Tuning a minibinder against the transcriptional antiterminator Rof

The target is Rof, a small protein from Gammaproteobacteria that inhibits the transcription termination factor Rho. Its binding site consists of one helix, a nearby strand and adjoining loops.

Target sequence: MMSCDQHDYIEIACTFRYPVRLTLKSGDIIEGKALDTQRNEARQECIKLALAGEEIFVVLDEITRMEASVDNPHFQVVSFG

Starting binder, 67 residues: SEFFRLLREKIDAFVRNGSNRSAMEEIIEMIEREIAEDPALAPLLARVGVEVHREYRRARAARAANQ

Predicted starting complex, target first:
């Protein structure tokens, strides 16, 4: 379960719209620009990413690691864990 | 300082005028410029930015519920 501090970094990425690289519990890698958080139909909190001209949703509970794809003053790597 | 006075004024106006997207984006851009000039402020100003973004999302959700 994601802690309050870890959730704060998700919100920072969305606020400033950073490109991020997400590692999922499955081992899958998804890269995209953080846009927003919102709940899906199952009421799970998700991050919305812009990827290849599309918007996709990733369930926060599925994320194990978020890396900044470009340097920024707030974070480089965040582990969820 | 003058930055924080202006920031407070912008945030107050943002809340008074319905917490709309363009006003939120203006505040975030203002914050980004200040962090670029004074990186030591990044932790403080990031939290302000997140709180502004949270208020925007709250207001957006409230508007959607009323439509």
């Amino acid at each position: 379960m994601m802690s309050c501090d870890q959730h704060d970094y998700i919100e920072i990425a969305c606020t400033f719209r950073y490109p991020v690289r997400l590692t999922l519990k499955s081992g899958d890698i998804i890269e995209g620009k953080a846009l927003d958080t919102q709940r899906n139909e199952a009421r799970q909190e998700c991050i919305k990413l812009a990827l290849a001209g599309e918007e996709i949703f990733v369930v926060l509970d599925e994320i194990t690691r978020m890396e900044a794809s470009v340097d920024n003053p707030h974070f480089q790597v965040v582990s969820f864990g | 300082s003058e930055f924080f006075r202006l920031l407070r004024e912008k945030i107050d106006a943002f809340v008074r005028n319905g917490s709309n997207r363009s006003a939120m984006e203006e505040i975030i851009e203002m914050i980004e410029r200040e962090i670029a000039e004074d990186p030591a402020l990044a932790p403080l100003l990031a939290r302000v930015g997140v709180e502004v973004h949270r208020e925007y999302r709250r207001a957006r959700a409230a508007r959607a519920a009323n439509q």

The target helix offers acidic D8 and E11, then an uncharged patch of I12, C14, T15 and F16. The strand contributes L35, D36 and T37, and the loops add R17, P73 and H74. The binder's second helix lies against target T15, F16, R17 and P73, while its third runs from P73 across the target helix to the strand.

All structures and binding effects described here are computed estimates, untested by experiment. Each mutant is built from and compared with the parent, the best design so far. Swaps always refer to binder residues.

1. The model suggests that E25->I/A42->M/R54->M leaves affinity far lower than before. In the parent, binder E25 forms a salt bridge with target R17, A42 rests against target P73, and R54 pairs with target D8 and E11. The mutant cannot be placed reliably on Rof. Losing charge pairing on both helices is a plausible cause, though the bulkier M42 may contribute.

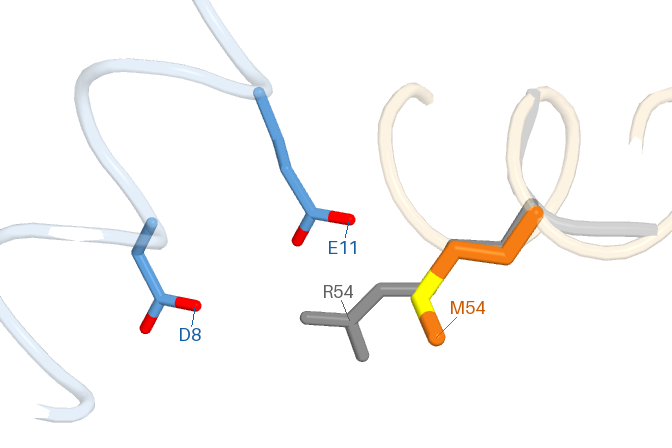
R54->M is overlaid on the parent's pose near target D8 and E11, with the old side chain gray, the new one orange and target residues blue. Throughout, dashed lines are the polar contacts of just the one model drawn; the description keeps to bonds found in a majority of the models.

2. The mutant R21->K/I31->V/I35->V is classified by prediction as strongly affinity-reducing. Binder I31 and I35 lie against target F16 and P73, respectively, and valine, one carbon shorter, may not reach as well. Lysine at 21 keeps a positive charge beside target R17. No dependable complex emerges to check this reading.

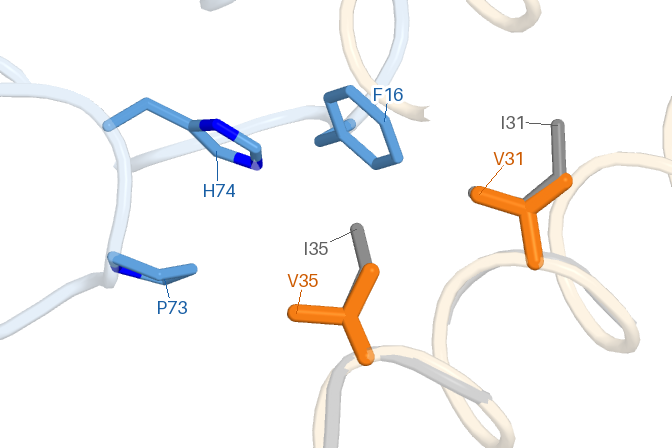
I35->V and I31->V are overlaid on the parent's pose beside target F16, P73 and H74.

3. R47->E appears to impair predicted binding severely. Binder R47 has no lasting contact with Rof, and the mutant's placement is uncertain, so contacts do not explain the loss. One possibility is that reversing the charge weakens longer-range attraction to the target's acidic patch.

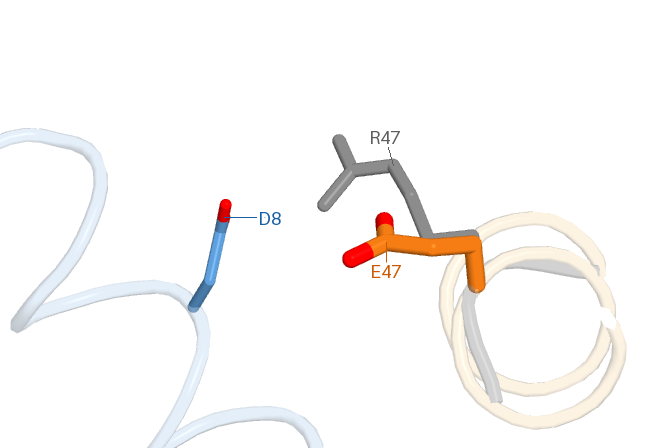
R47->E is overlaid on the parent's pose near target D8.

4. Modeled engagement of Rof by the A46->L mutant wanes. Binder A46 only grazes target F16 and H74, and with leucine the model finds no convincing arrangement. A light contact need not mean spare room: alanine may be what lets the helix sit close.

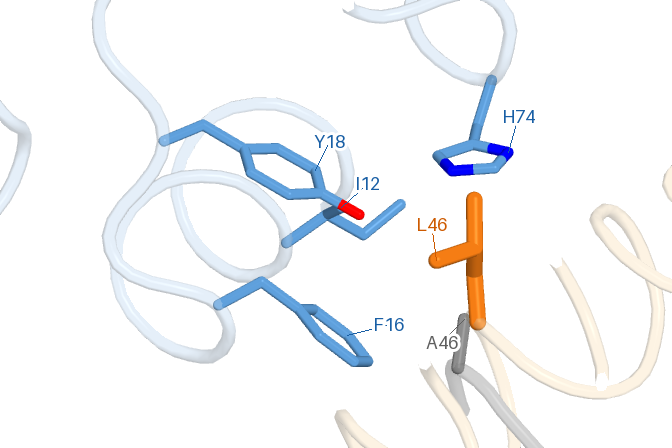
A46->L is shown with target I12, F16, Y18 and H74.

5. The model suggests that G49->A/R57->K leaves affinity far higher than before. Binder G49 merely brushes target T15, whereas A49 sets its methyl group against target F16. Alanine also favors a helix more than glycine does. At 57, lysine trades arginine's salt bridge to target E11 for packing and a salt bridge with target D36, keeps the hydrogen bond to T37, and also bonds to the T37 backbone. Either swap could supply the gain, and both pass into the new parent.

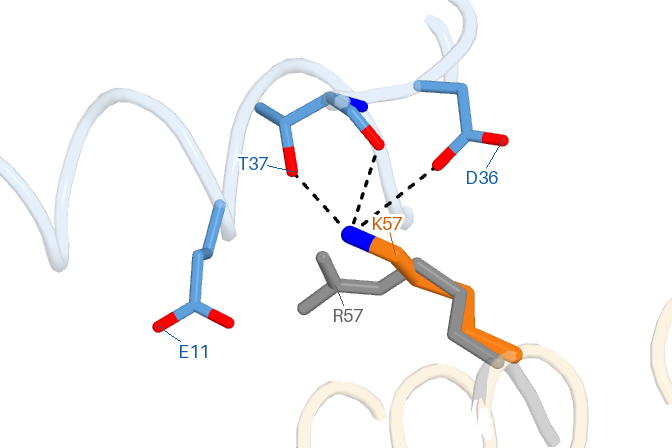
R57->K is shown with target E11, D36 and T37.

6. For R21->K/I31->V/V50->R, the computed classification is strongly affinity-reducing. Binder V50 fits against target E11 and I12, and the mutant has no well-defined bound position. Arginine may be too long for this spot despite the nearby acids. However, the other two swaps also occur in mutant 2, so V50->R cannot take the blame alone.

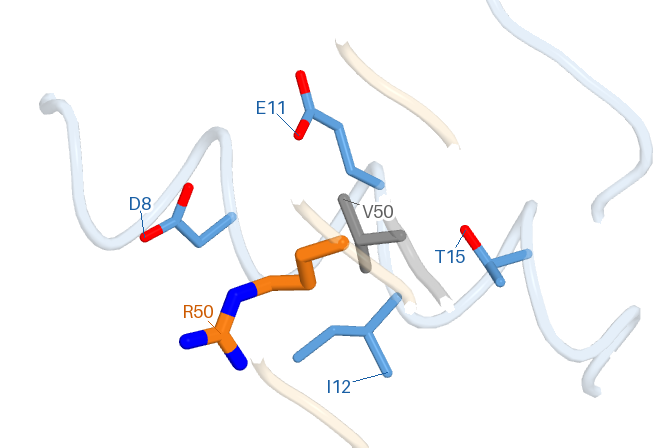
V50->R is shown with target D8, E11, I12 and T15.

7. I28->V/H53->F/R60->P appears to weaken modeled binding greatly. In the parent, I28 covers target T15 and F16, H53 touches target C14 and hydrogen-bonds to T15, and R60 pairs with target D36. The mutant docks unreliably, and each swap offers a possible reason. Valine is shorter, phenylalanine cannot make that hydrogen bond, and proline removes a charge while tending to break helices.

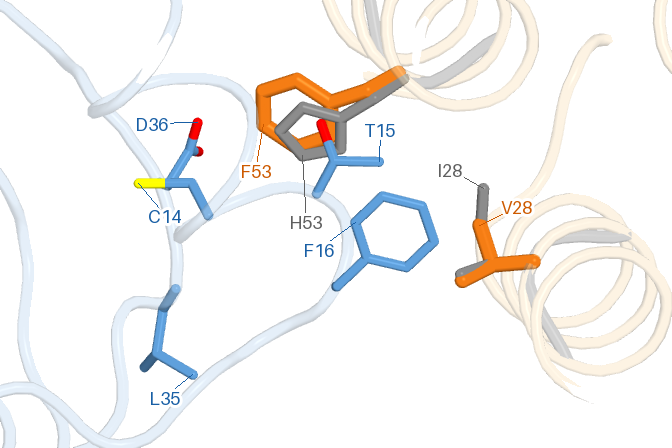
H53->F and I28->V are overlaid on the parent's pose with target C14, T15, F16, L35 and D36.

8. With A46->M, predicted engagement of Rof falls sharply. Methionine packs against target F16, which alanine only skims, and binder H53 and K57 gain polar contacts with target E11. But binder I31 loses target F16, I35 loses target P73, and R54 loses its salt bridge to target E11. The larger side chain seems to make its own contact by displacing the surrounding interface, which fits the leucine result.

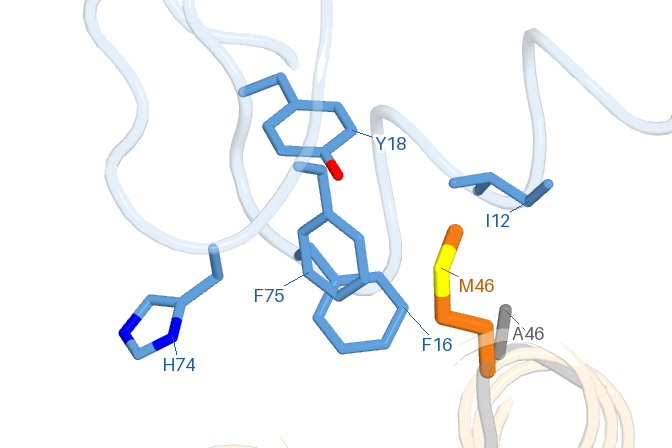
A46->M is shown with target I12, F16, Y18, H74 and F75.

9. The model puts the affinity of E32->F/A49->V/R54->N far below the parent's. Binder E32 and A49 both touch target F16, and R54 bridges to target D8 and E11. Larger residues may crowd the F16 ring, while short, neutral asparagine cannot replace the salt bridges. Without a trustworthy mutant complex, these remain inferences.

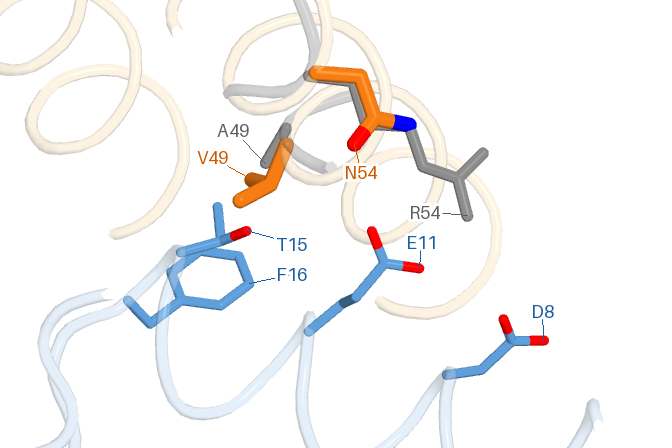
R54->N and A49->V are overlaid on the parent's pose with target D8, E11, T15 and F16.

10. The mutant A49->T is predicted to be strongly affinity-reducing. Alanine sits against target F16, but with threonine the binder finds no clear position. Threonine is branched, polar and less suited to a helix, and any of these traits could spoil a close fit against an aromatic ring.

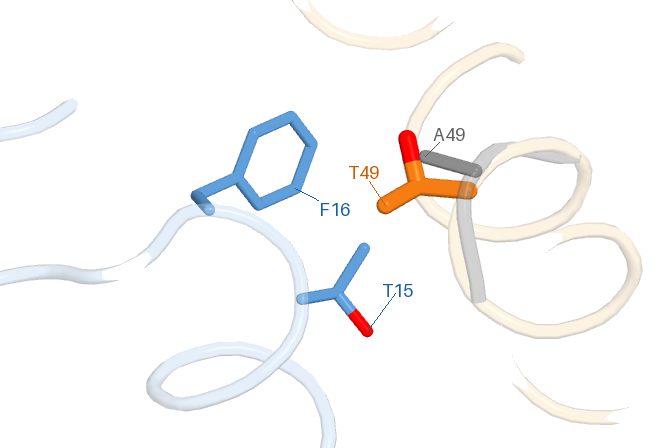
A49->T is overlaid on the parent's pose beside target T15 and F16.

11. R21->E appears to improve binding in the model. Binder R21 holds a positive charge close to target R17, whereas glutamate forms a salt bridge with it, alongside binder E25. As the only swap, it earns the credit, probably by turning repulsion into attraction. This mutant becomes the parent.

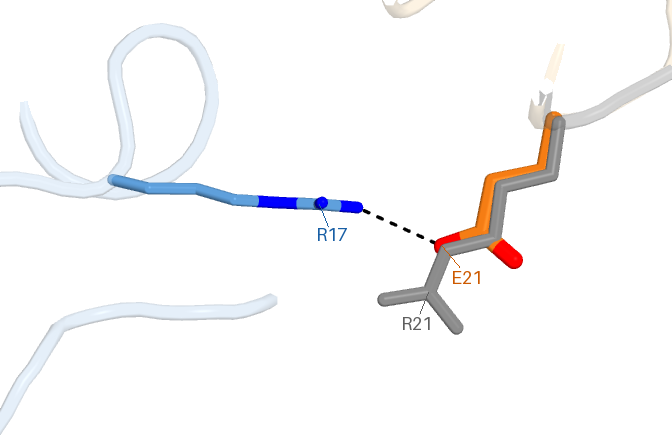
R21->E is shown with target R17.

12. Computed engagement of Rof by the H53->F/R60->E mutant drops steeply. In the parent, H53 lies on target C14 and T15, and R60 pairs with target D36. The mutant's binding mode is unresolved, but glutamate would be expected to repel D36. Both mutants carrying F53 also lose R60, so phenylalanine's own effect is unknown.

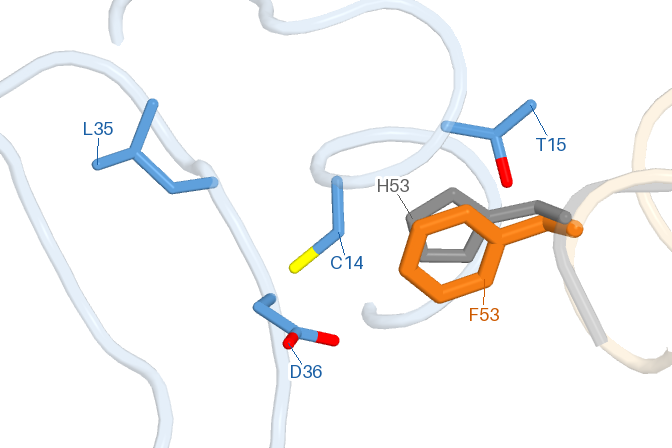
H53->F is overlaid on the parent's pose with target C14, T15, L35 and D36.

13. The model suggests that I28->F/A46->R/R60->H leaves affinity much lower than before. No credible complex results. Binder I28 and A46 both border target F16, where added bulk may clash, as the earlier swaps at 46 suggest. Histidine at 60, shorter and mostly neutral, is unlikely to preserve the salt bridge to target D36.

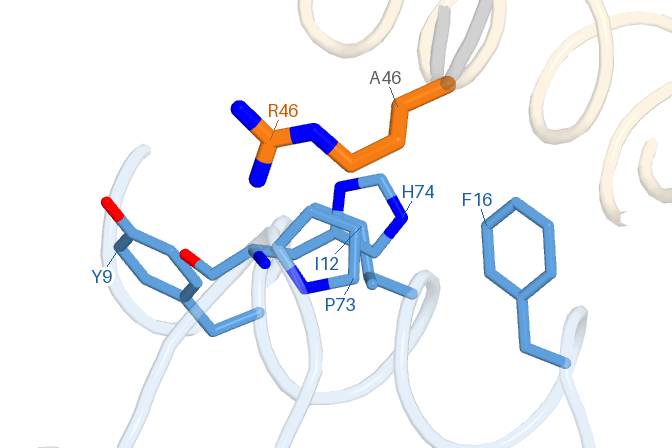
A46->R is overlaid on the parent's pose with target Y9, I12, F16, P73 and H74.

14. For E9->Q/R47->K/H53->W, the predicted classification is affinity-enhancing. Tryptophan keeps histidine's packing against target C14 and T15 and extends it to E11 and D36, although binder K57 gives up its packing on D36 while retaining the salt bridge. Binder positions 9 and 47 make no persistent target contact before or after. The broader ring is the likeliest explanation, but it is not tested alone, and removing the charge at 9 could also help. All three swaps carry forward.

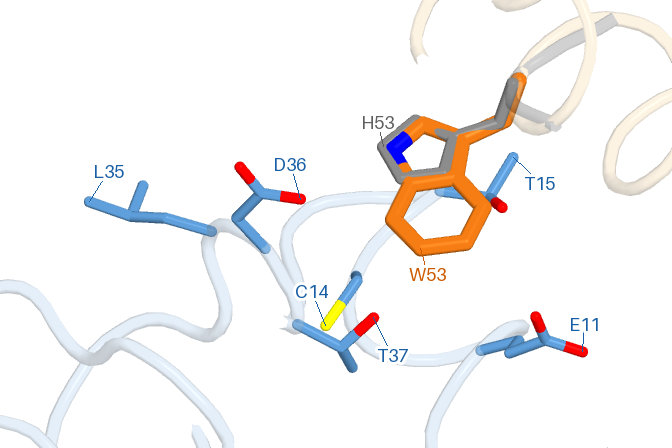
H53->W is shown with target E11, C14, T15, L35, D36 and T37.

15. R33->Q/L41->S/L44->R appears to impair computed binding. None of these positions steadily touches Rof in either design, so contacts offer no explanation. Replacing the leucines with polar residues might loosen the binder's own fold near the start of its third helix.

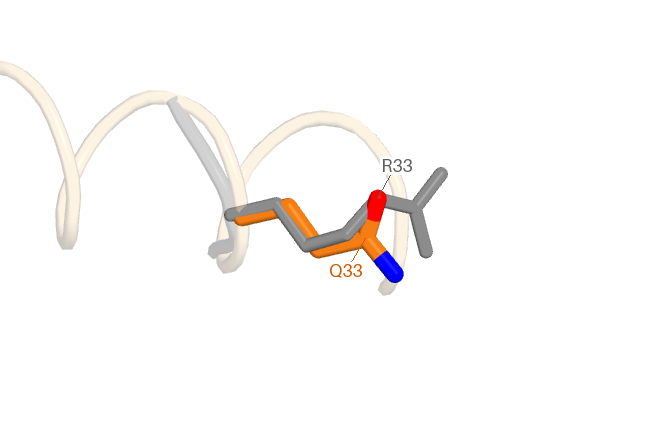
R33->Q is shown, with no target residue close enough to be drawn.

16. Predicted engagement of Rof by the A49->Y/R54->K mutant wanes dramatically. The model cannot settle on a bound arrangement. Tyrosine probably overfills the space where A49 meets target F16, in keeping with the threonine and valine mutants. Lysine retains the charge of R54 but may not span target D8 and E11 as arginine's forked tip does.

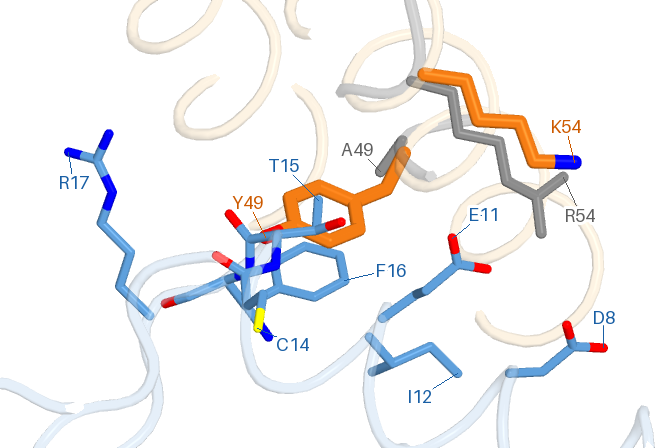
R54->K and A49->Y are overlaid on the parent's pose with target D8, E11, I12, C14, T15, F16 and R17.

17. The model suggests that W53->V leaves affinity far lower than before. Binder W53 spreads across target E11, C14, T15 and D36, and the valine mutant has no reliable placement. A small, branched side chain presumably cannot cover this surface between helix and strand. The parent keeps tryptophan.

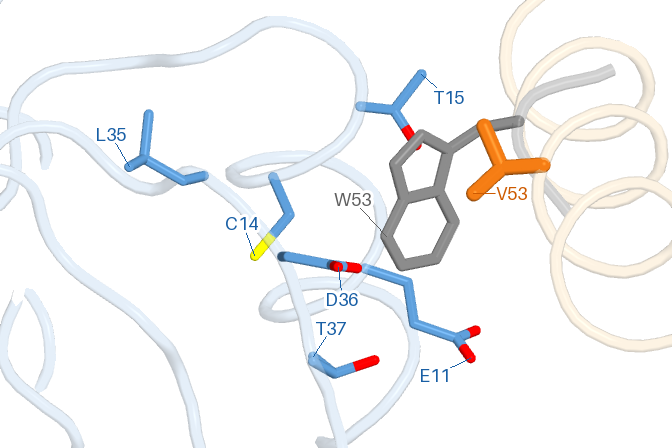
W53->V is shown with target E11, C14, T15, L35, D36 and T37.

The best design is mutant 14, which differs from the start by E9->Q/R21->E/R47->K/G49->A/H53->W/R57->K. It is predicted to bind far better than the starting binder, and its interface is modeled with confidence.

Final sequence: SEFFRLLRQKIDAFVRNGSNESAMEEIIEMIEREIAEDPALAPLLAKVAVEVWREYKRARAARAANQ

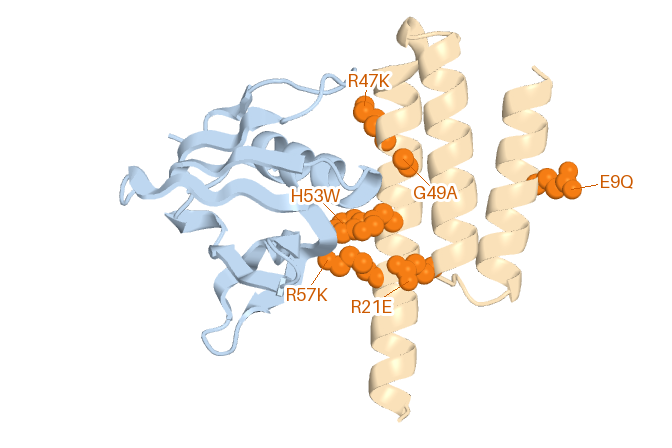
The final complex shows the target in pale blue and the binder in pale orange, with side chains that differ from the start as orange spheres.

The predictions favor a closely packed center flanked by complementary charges. At the center, binder I28, I31, E32 and A49 surround target F16, I35 and A42 meet target P73, and V50 rests on target E11 and I12. Alanine is the best residue tried at binder positions 46 and 49, while 53 suits the broad ring of tryptophan. On one flank, acidic E21 and E25 face target R17. On the other, basic R54 meets target D8 and E11, and K57 and R60 meet target D36, with K57 also hydrogen-bonding to target T37.

Single swaps give the clearest predicted warnings: avoid bulk at binder position 46, threonine at 49, valine at 53 and a negative charge at 47. Combined swaps argue less directly against shortening the interface isoleucines, enlarging A49 or V50, or replacing R54, R60 or the leucines at 41 and 44.